A binder for this site faced the problem of covering a largely nonpolar, helical surface of leucine, valine and methionine while also accommodating the lysine, arginine and small polar residues around it. Burying greasy side chains is generally favorable, whereas taking water away from a charged group is costly unless a partner replaces it. The target was a STAS domain-containing protein from Limnobacter, possibly a single domain of the full protein, and the binder was a helical minibinder of 63 residues.

Target sequence: MITLDEKDNVLQAQVQAKVIDAKTAGLVRETLMEHVPRCRRFILDLQLCQLVDSGGLAGVVMLLKGMNANQCELVLCNLNKPVTSLFQLTRMDRLFKIEADVPAAQAYFKAQA

Starting binder sequence: NSELNSDLEEFLEAIVKSGEAEEFVKLIKDLIKEGDEDSEEYKAVAEFAEKLERALKKRRKKQ

Co-folded model of the target and the binder:
Amino acid sequence: MITLDEKDNVLQAQVQAKVIDAKTAGLVRETLMEHVPRCRRFILDLQLCQLVDSGGLAGVVMLLKGMNANQCELVLCNLNKPVTSLFQLTRMDRLFKIEADVPAAQAYFKAQA
Amino acid sequence: NSELNSDLEEFLEAIVKSGEAEEFVKLIKDLIKEGDEDSEEYKAVAEFAEKLERALKKRRKKQ
């Protein structure tokens, strides 16, 4: 599932799945988009995620497209080495704002204020 | 780096095999169109999209 925590107008979502596939990514997108436009700043915390498959990656890119279309900002954090390598391999690290952990993602949003 | 290129080709084939390649290419192209097309970040992403399109075309020829 997905654990939500809202703080300082930033919605933090921690994915409770070890694998992000197309179904999990779709659920993440549906859940986060329910808070648009009330929330415009999102942190997606992948601390518990061990793997993102091809369907999952496509779904996360779809989430980014939806965020951009609604003038929302999305920061990813806590990517493990395999997931980081996937984003680098596919150049998705050039599309997403990626921070090391939740405090760094929060600091990113705070610096923009 | 030839090792990284081999991993990329394997991943591209997996996306094509999963049946998600056409949608993924469309998503990437839409993002590039909506963003700054001249940026180095989007150029790198466009290169990935082109490789995925070629992998999709190659698989269609084998069928």

All structures and binding effects described here were computed, and none was measured. A script chose the edits, and each mutant was built on and compared with the best design so far, called the baseline. Edits always refer to the binder. The first baseline was the starting design, which had no reliably predicted position on the target.

The mutant p.Glu20Asp ranked about level with the baseline and was not kept. The edit shortened an acidic side chain in the binder's second helix while preserving its charge. Neither version could be placed with confidence, so there were no dependable contacts to compare.

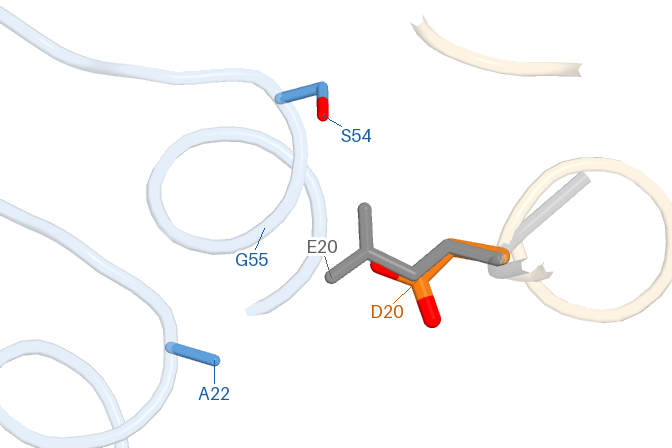
The p.Glu20Asp edit near target Ala22, Ser54 and Gly55, with the old side chain in gray, the new one in orange and target residues in blue. Throughout, dashed lines are the polar contacts of just the one model drawn; the description keeps to bonds found in a majority of the models.

With p.Asp7Trp/p.Phe48Gln came a predicted loss, and the starting design remained the baseline. A large aromatic group replaced an acid in the first helix, while a polar amide replaced an aromatic ring in the third. The binding arrangement was uncertain before and after, leaving the loss unexplained.

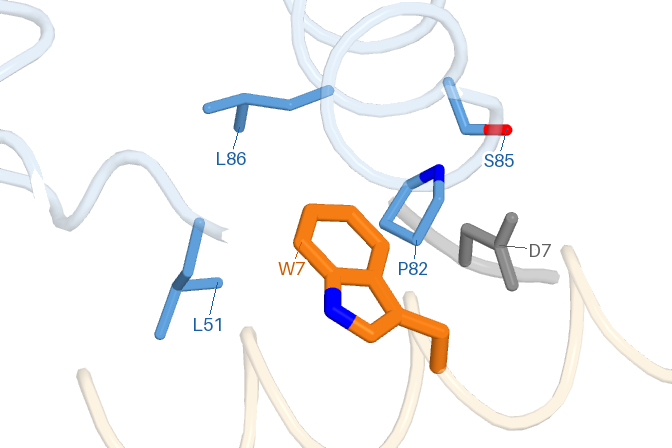
The p.Asp7Trp edit with target Leu51, Pro82, Ser85 and Leu86, the old binder overlaid on the new pose.

The pair p.Glu41Trp/p.Ala44Trp was computed to be unfavorable and was dropped. Both tryptophans went into the third helix, adding considerable bulk and nonpolar surface. Neither acquired a reliable place against the target, and contacts could not show which was responsible.

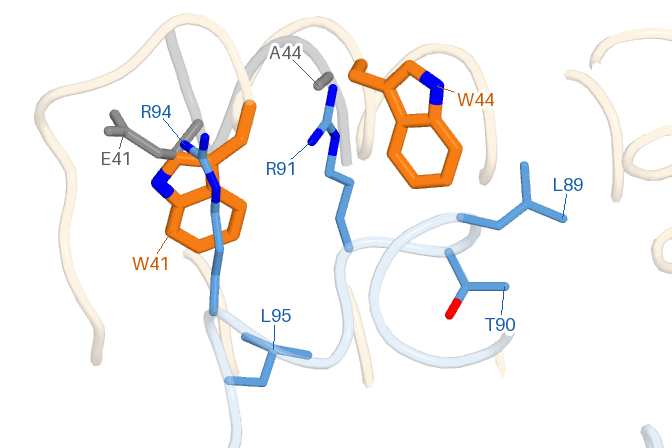
The p.Glu41Trp/p.Ala44Trp edits with target Leu89, Thr90, Arg91, Arg94 and Leu95, the old binder overlaid on the new pose.

No appreciable change was predicted for p.Ile15Ser/p.Glu20Asp, so the baseline stood. Unlike the starting design, this mutant had describable contacts. Binder Asp20 lay against target Ser54 and Gly55, hydrogen bonding to the serine and to the glycine backbone, while binder Ser15, in the first helix, only grazed Ser54. A carboxylate suited these polar groups, but the bonds did not translate into a higher rank.

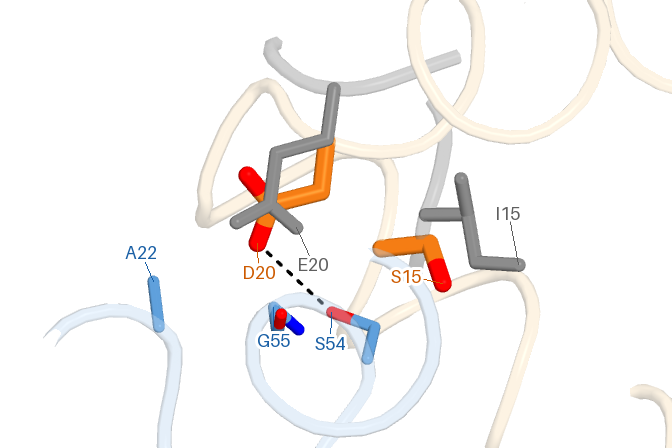
The p.Ile15Ser/p.Glu20Asp edits beside target Ala22, Ser54 and Gly55.

The mutant p.Leu4Pro/p.Leu31Ile gave a predicted gain and became the baseline. Where the starting design had no settled position, binder Ile31 in the second helix now rested against target Leu64, Lys65 and Leu95. Its branched hydrocarbon was a reasonable match for the leucines and the aliphatic stem of the lysine. Binder Pro4, in a loop, made no persistent target contact, although proline can influence a fold by restricting the backbone. The gain could not be assigned to either edit alone.

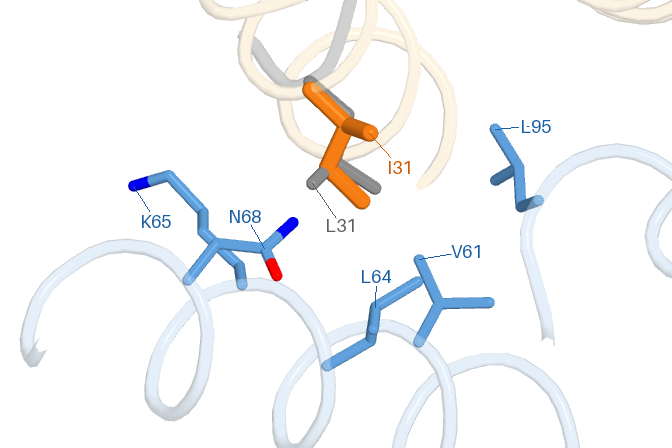
The p.Leu31Ile edit among target Val61, Leu64, Lys65, Asn68 and Leu95.

The edit p.Phe11Arg ranked lower and was discarded. In the baseline, Phe11 of the binder's first helix had packed against target Ser54, Leu57, Leu86 and Thr90; with arginine, the complex was no longer confidently modelled. This uncharged, partly greasy patch probably offered a guanidinium group little compensation for lost water, and the ring's packing was forfeited as well.

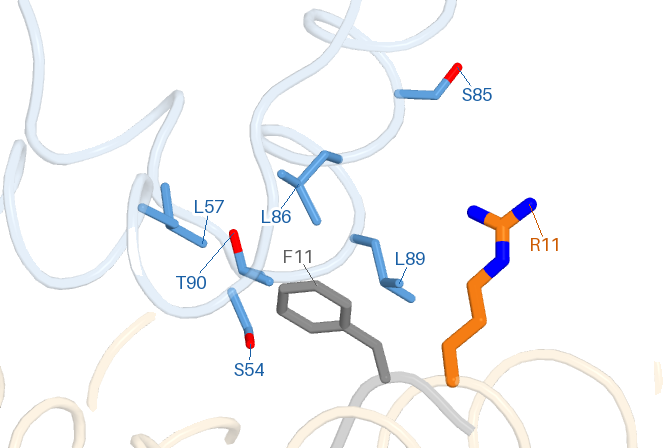
The p.Phe11Arg edit facing target Ser54, Leu57, Leu86, Leu89 and Thr90.

A loss was predicted for p.Val45Ile, which was not retained. Binder Val45, in the third helix, had sat against target Arg91 and Leu95, whereas the isoleucine mutant lacked a dependable pose. Because the edit preserved both hydrophobicity and branching, the extra carbon may simply have been more than the space allowed.

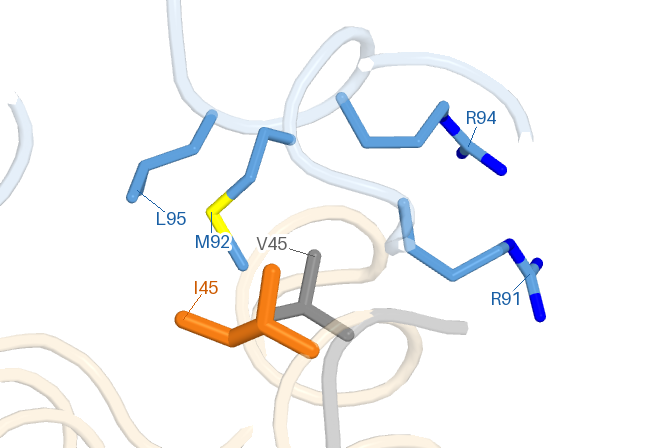
The p.Val45Ile edit beside target Arg91, Met92, Arg94 and Leu95.

The mutant p.Ile31Glu was computed to be unfavorable, and isoleucine stayed. The packing of binder Ile31 on target Leu64, Lys65 and Leu95 gave way to an uncertain arrangement. Although glutamate could in principle have paired with the lysine, the result suggested that the neighboring leucines made this a poor place for a charge.

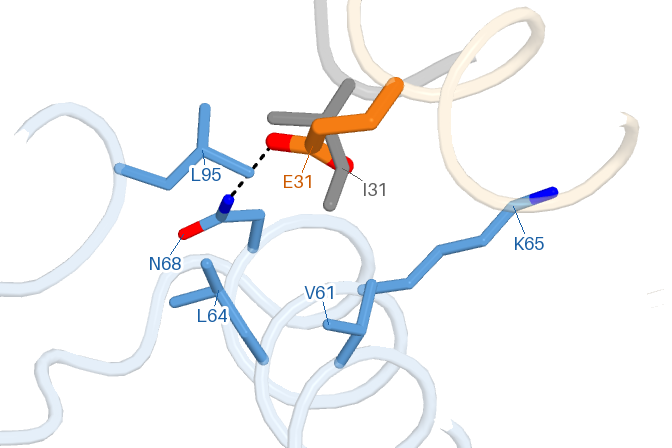
The p.Ile31Glu edit among target Val61, Leu64, Lys65, Asn68 and Leu95.

The edit p.Leu27Ala ranked higher and was carried forward. Binder Leu27, in the second helix, had touched target Met62, while the smaller alanine reached both Met62 and Lys65. Binder Glu23 also came to rest on Met62, and binder Glu20 lost its hydrogen bond to the backbone of target Gly55. Removing bulk plausibly let the helix settle more snugly, and alanine's strong helical preference may have helped.

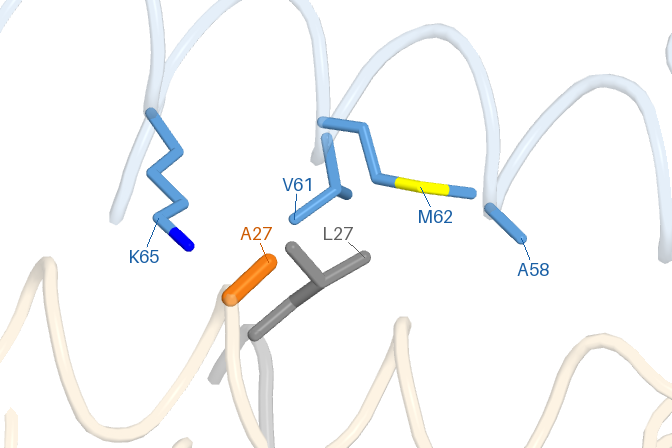
The p.Leu27Ala edit opposite target Ala58, Val61, Met62 and Lys65.

The mutant p.Ala44Glu was computed to be essentially neutral and was not adopted. Binder Ala44, in the third helix, had packed on target Arg91. Glutamate kept that contact and added salt bridges to target Arg91 and Arg94. The charges were complementary, but the cost of desolvating and immobilizing flexible side chains may have cancelled their attraction.

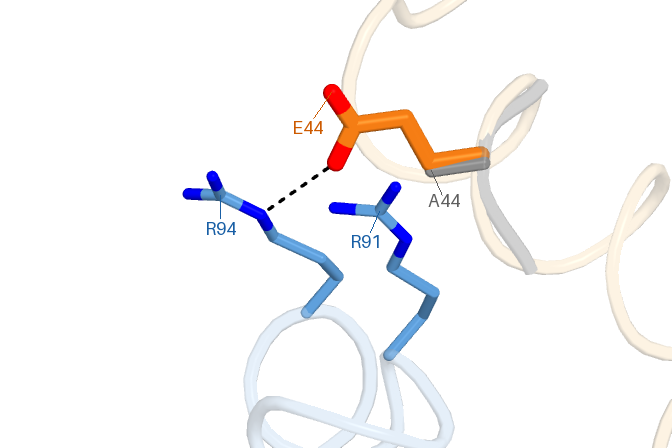
The p.Ala44Glu edit beside target Arg91 and Arg94.

A large predicted loss followed p.Phe24Tyr/p.Ile31Val, leaving the baseline in place. In the binder's second helix, Phe24 had covered target Leu57, Ala58, Val61 and Met92, and Ile31 had met target Leu64, Lys65 and Leu95. The mutant could not be positioned reliably. Tyrosine may have pushed a hydroxyl into nonpolar surroundings, and valine may have left a gap, but these effects were not separated.

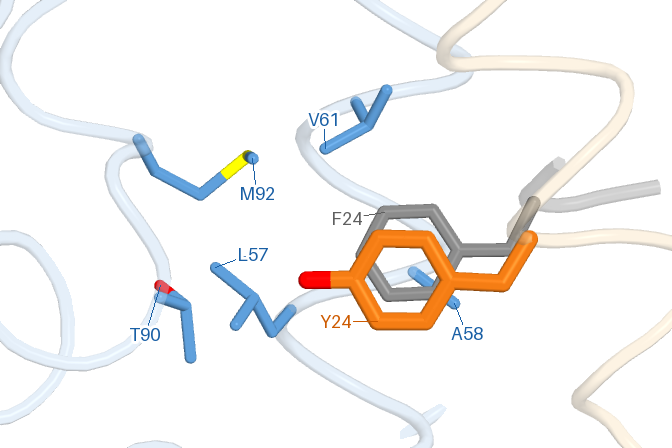
The p.Phe24Tyr edit with target Leu57, Ala58, Val61, Thr90 and Met92.

The combination p.Glu20Lys/p.Ala27Asn ranked far lower and was set aside. Binder Glu20 had only brushed target Ala22, Ala58 and Met62, while binder Ala27 had fitted against target Met62 and Lys65. No trustworthy pose remained. A larger, polar residue with weak helical preference could have spoiled the fit at position 27, although the charge reversal at position 20 might also have contributed.

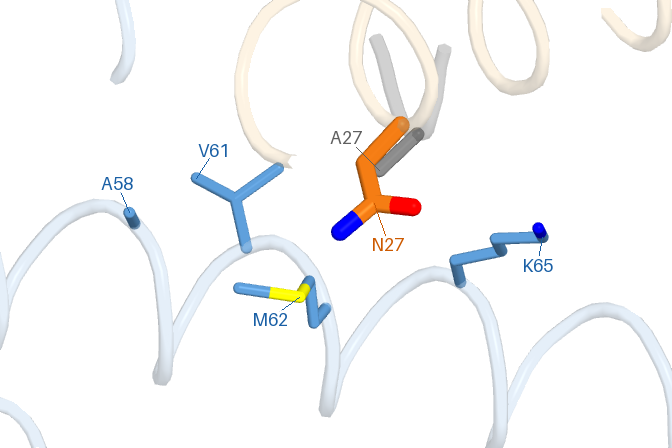
The p.Ala27Asn edit with target Ala58, Val61, Met62 and Lys65, the mutant overlaid on the earlier design's pose.

The edit p.Ile15Ala was computed to be favorable and entered the baseline. Binder Ile15 had packed on target Ser54, which alanine scarcely reached, and binder Asp7 gained contact with target Leu89. Less bulk may have allowed the first helix to seat itself better. Serine at position 15 had brought no gain, but it was tested alongside another edit in a design without a settled pose, so size alone was not established as the cause.

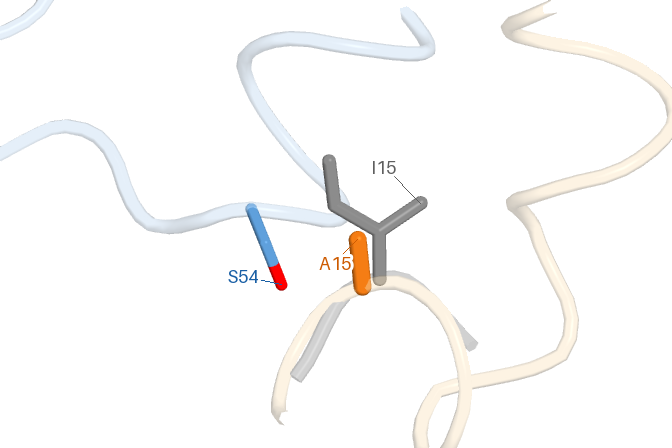
The p.Ile15Ala edit next to target Ser54.

The mutant p.Ile31Tyr/p.Val45Thr was computed to be strongly unfavorable and was not kept. Binder Ile31 had packed on target Leu64, Lys65 and Leu95, and binder Val45 on target Arg91, Arg94 and Leu95; afterwards the placement was uncertain. Both edits brought hydroxyl groups to positions bordering Leu95, and tyrosine added bulk too. Either could have disrupted this nonpolar cluster.

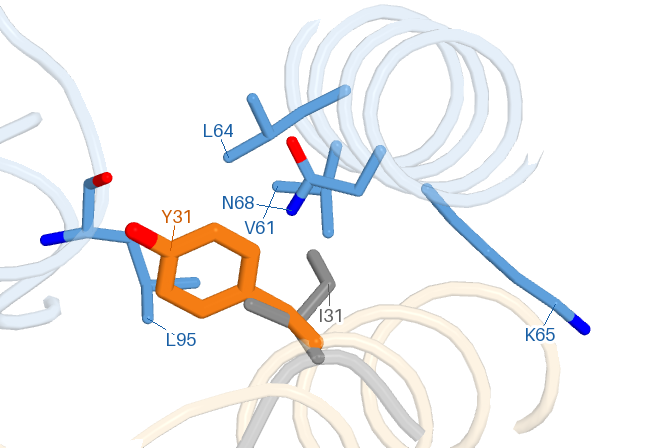
The p.Ile31Tyr edit with target Val61, Leu64, Lys65, Asn68 and Leu95, the mutant overlaid on the earlier design's pose.

For p.Phe24Ala the prediction was a loss, and phenylalanine was retained. The binder's ring had spanned target Leu57, Ala58 and Val61, whereas alanine reached only Ala58. Binder Ile28 also lost contact with target Met92. Binder Lys26 no longer lay close to the like-charged target Lys65, but any relief was apparently outweighed by the missing hydrophobic packing.

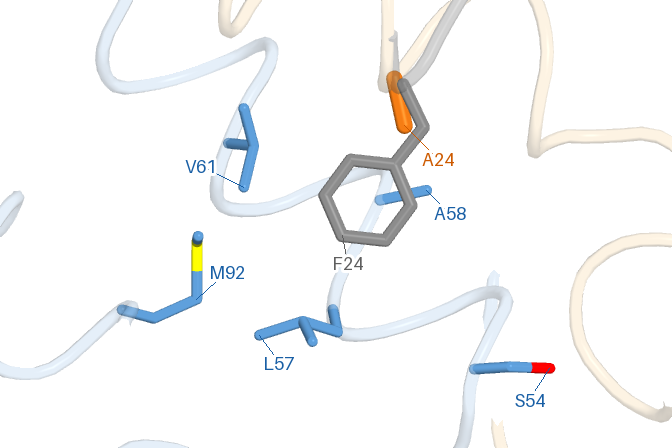
The p.Phe24Ala edit over target Ser54, Leu57, Ala58, Val61 and Met92.

The pair p.Gly35Arg/p.Glu41Lys yielded a predicted gain and was taken as the new baseline. Binder Gly35, in the second helix, had made no lasting contact, whereas arginine hydrogen bonded to target Asn68 and the backbone of target Leu95. Its long side chain suited these polar acceptors beside the greasy patch. In the third helix, binder Glu41 had packed on target Arg94, which Lys41 only skimmed. The new bonds offered a plausible explanation, but neither edit was tested alone.

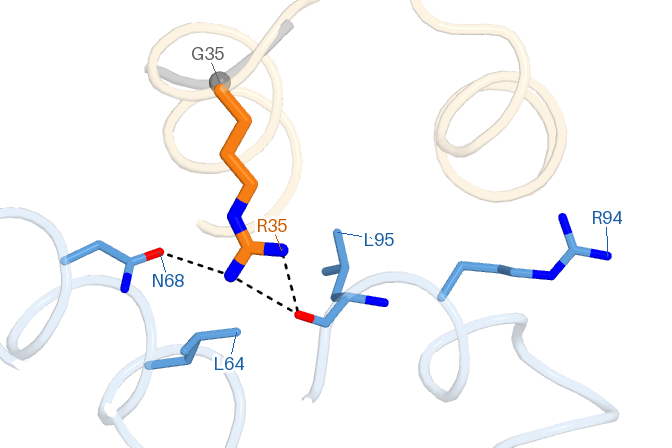
The p.Gly35Arg edit with target Leu64, Asn68, Arg94 and Leu95.

The edit p.Phe11Leu produced a large predicted loss and was discarded. Binder Phe11 had contacted target Ser54, Leu57, Leu86 and Thr90, but leucine retained only Leu86 and Thr90, and binder Asp7 lost its contact with target Leu89. Taken with the arginine result, this suggested that the site needed the breadth of the ring as well as its nonpolar character.

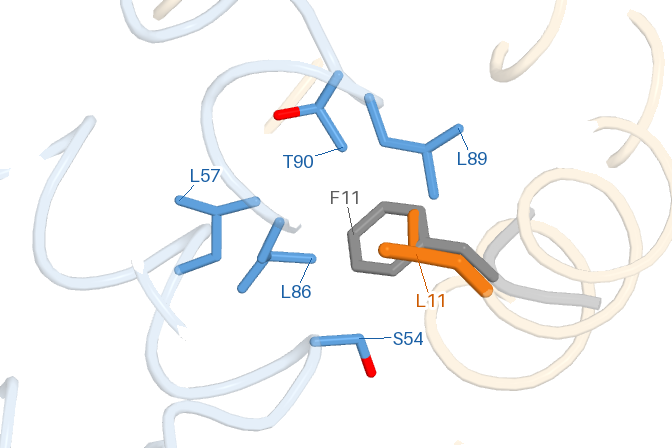
The p.Phe11Leu edit facing target Ser54, Leu57, Leu86, Leu89 and Thr90.

The best design overall carried p.Leu4Pro/p.Ile15Ala/p.Leu27Ala/p.Leu31Ile/p.Gly35Arg/p.Glu41Lys. It ranked far higher than the starting design and had a confidently predicted interface.

Final binder sequence: NSEPNSDLEEFLEAAVKSGEAEEFVKAIKDIIKERDEDSEKYKAVAEFAEKLERALKKRRKKQ

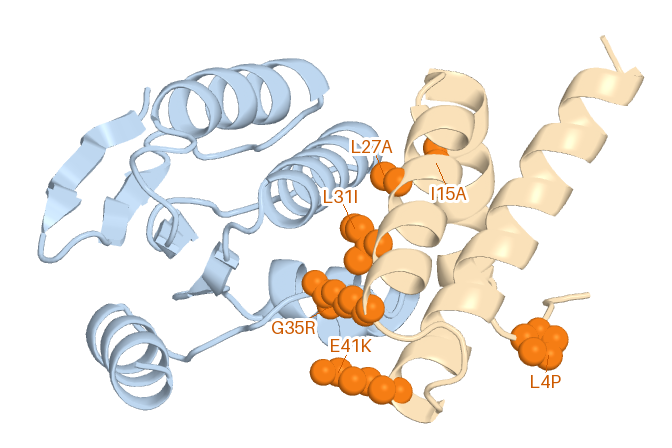
The final complex, with the target in pale blue, the binder in pale orange and side chains that differ from the start as orange spheres.

Overall, the predictions favored a closely fitted hydrophobic core. Binder Phe11 covered target Ser54, Leu57, Leu86 and Thr90, and binder Phe24 covered target Leu57, Ala58, Val61 and Met92; both positions preferred phenylalanine to the replacements tried. Binder Ile31 and Val45 supplied compact aliphatic groups around target Leu95. Further packing came from binder Asp7 and Leu8 on target Leu89, Ile28 on Met92, Tyr42 on Leu95, and Phe48 on Thr90 and Met92, although these were not tested individually. Alanine was favored over larger hydrophobic residues at binder positions 15 and 27, facing target Ser54 and Met62 respectively.

Polar groups were best placed at the margin, where binder Arg35 reached target Asn68 and the Leu95 backbone, and binder Asp30, never edited, formed a salt bridge with target Lys65. Adding salt bridges from binder position 44 brought no predicted benefit. The predictions argued against charges at positions 11 and 31, smaller side chains at 11 and 24, and extra bulk at 45, and, less certainly because the edits came in pairs, against hydroxyl or amide groups at 24, 27, 31 and 45.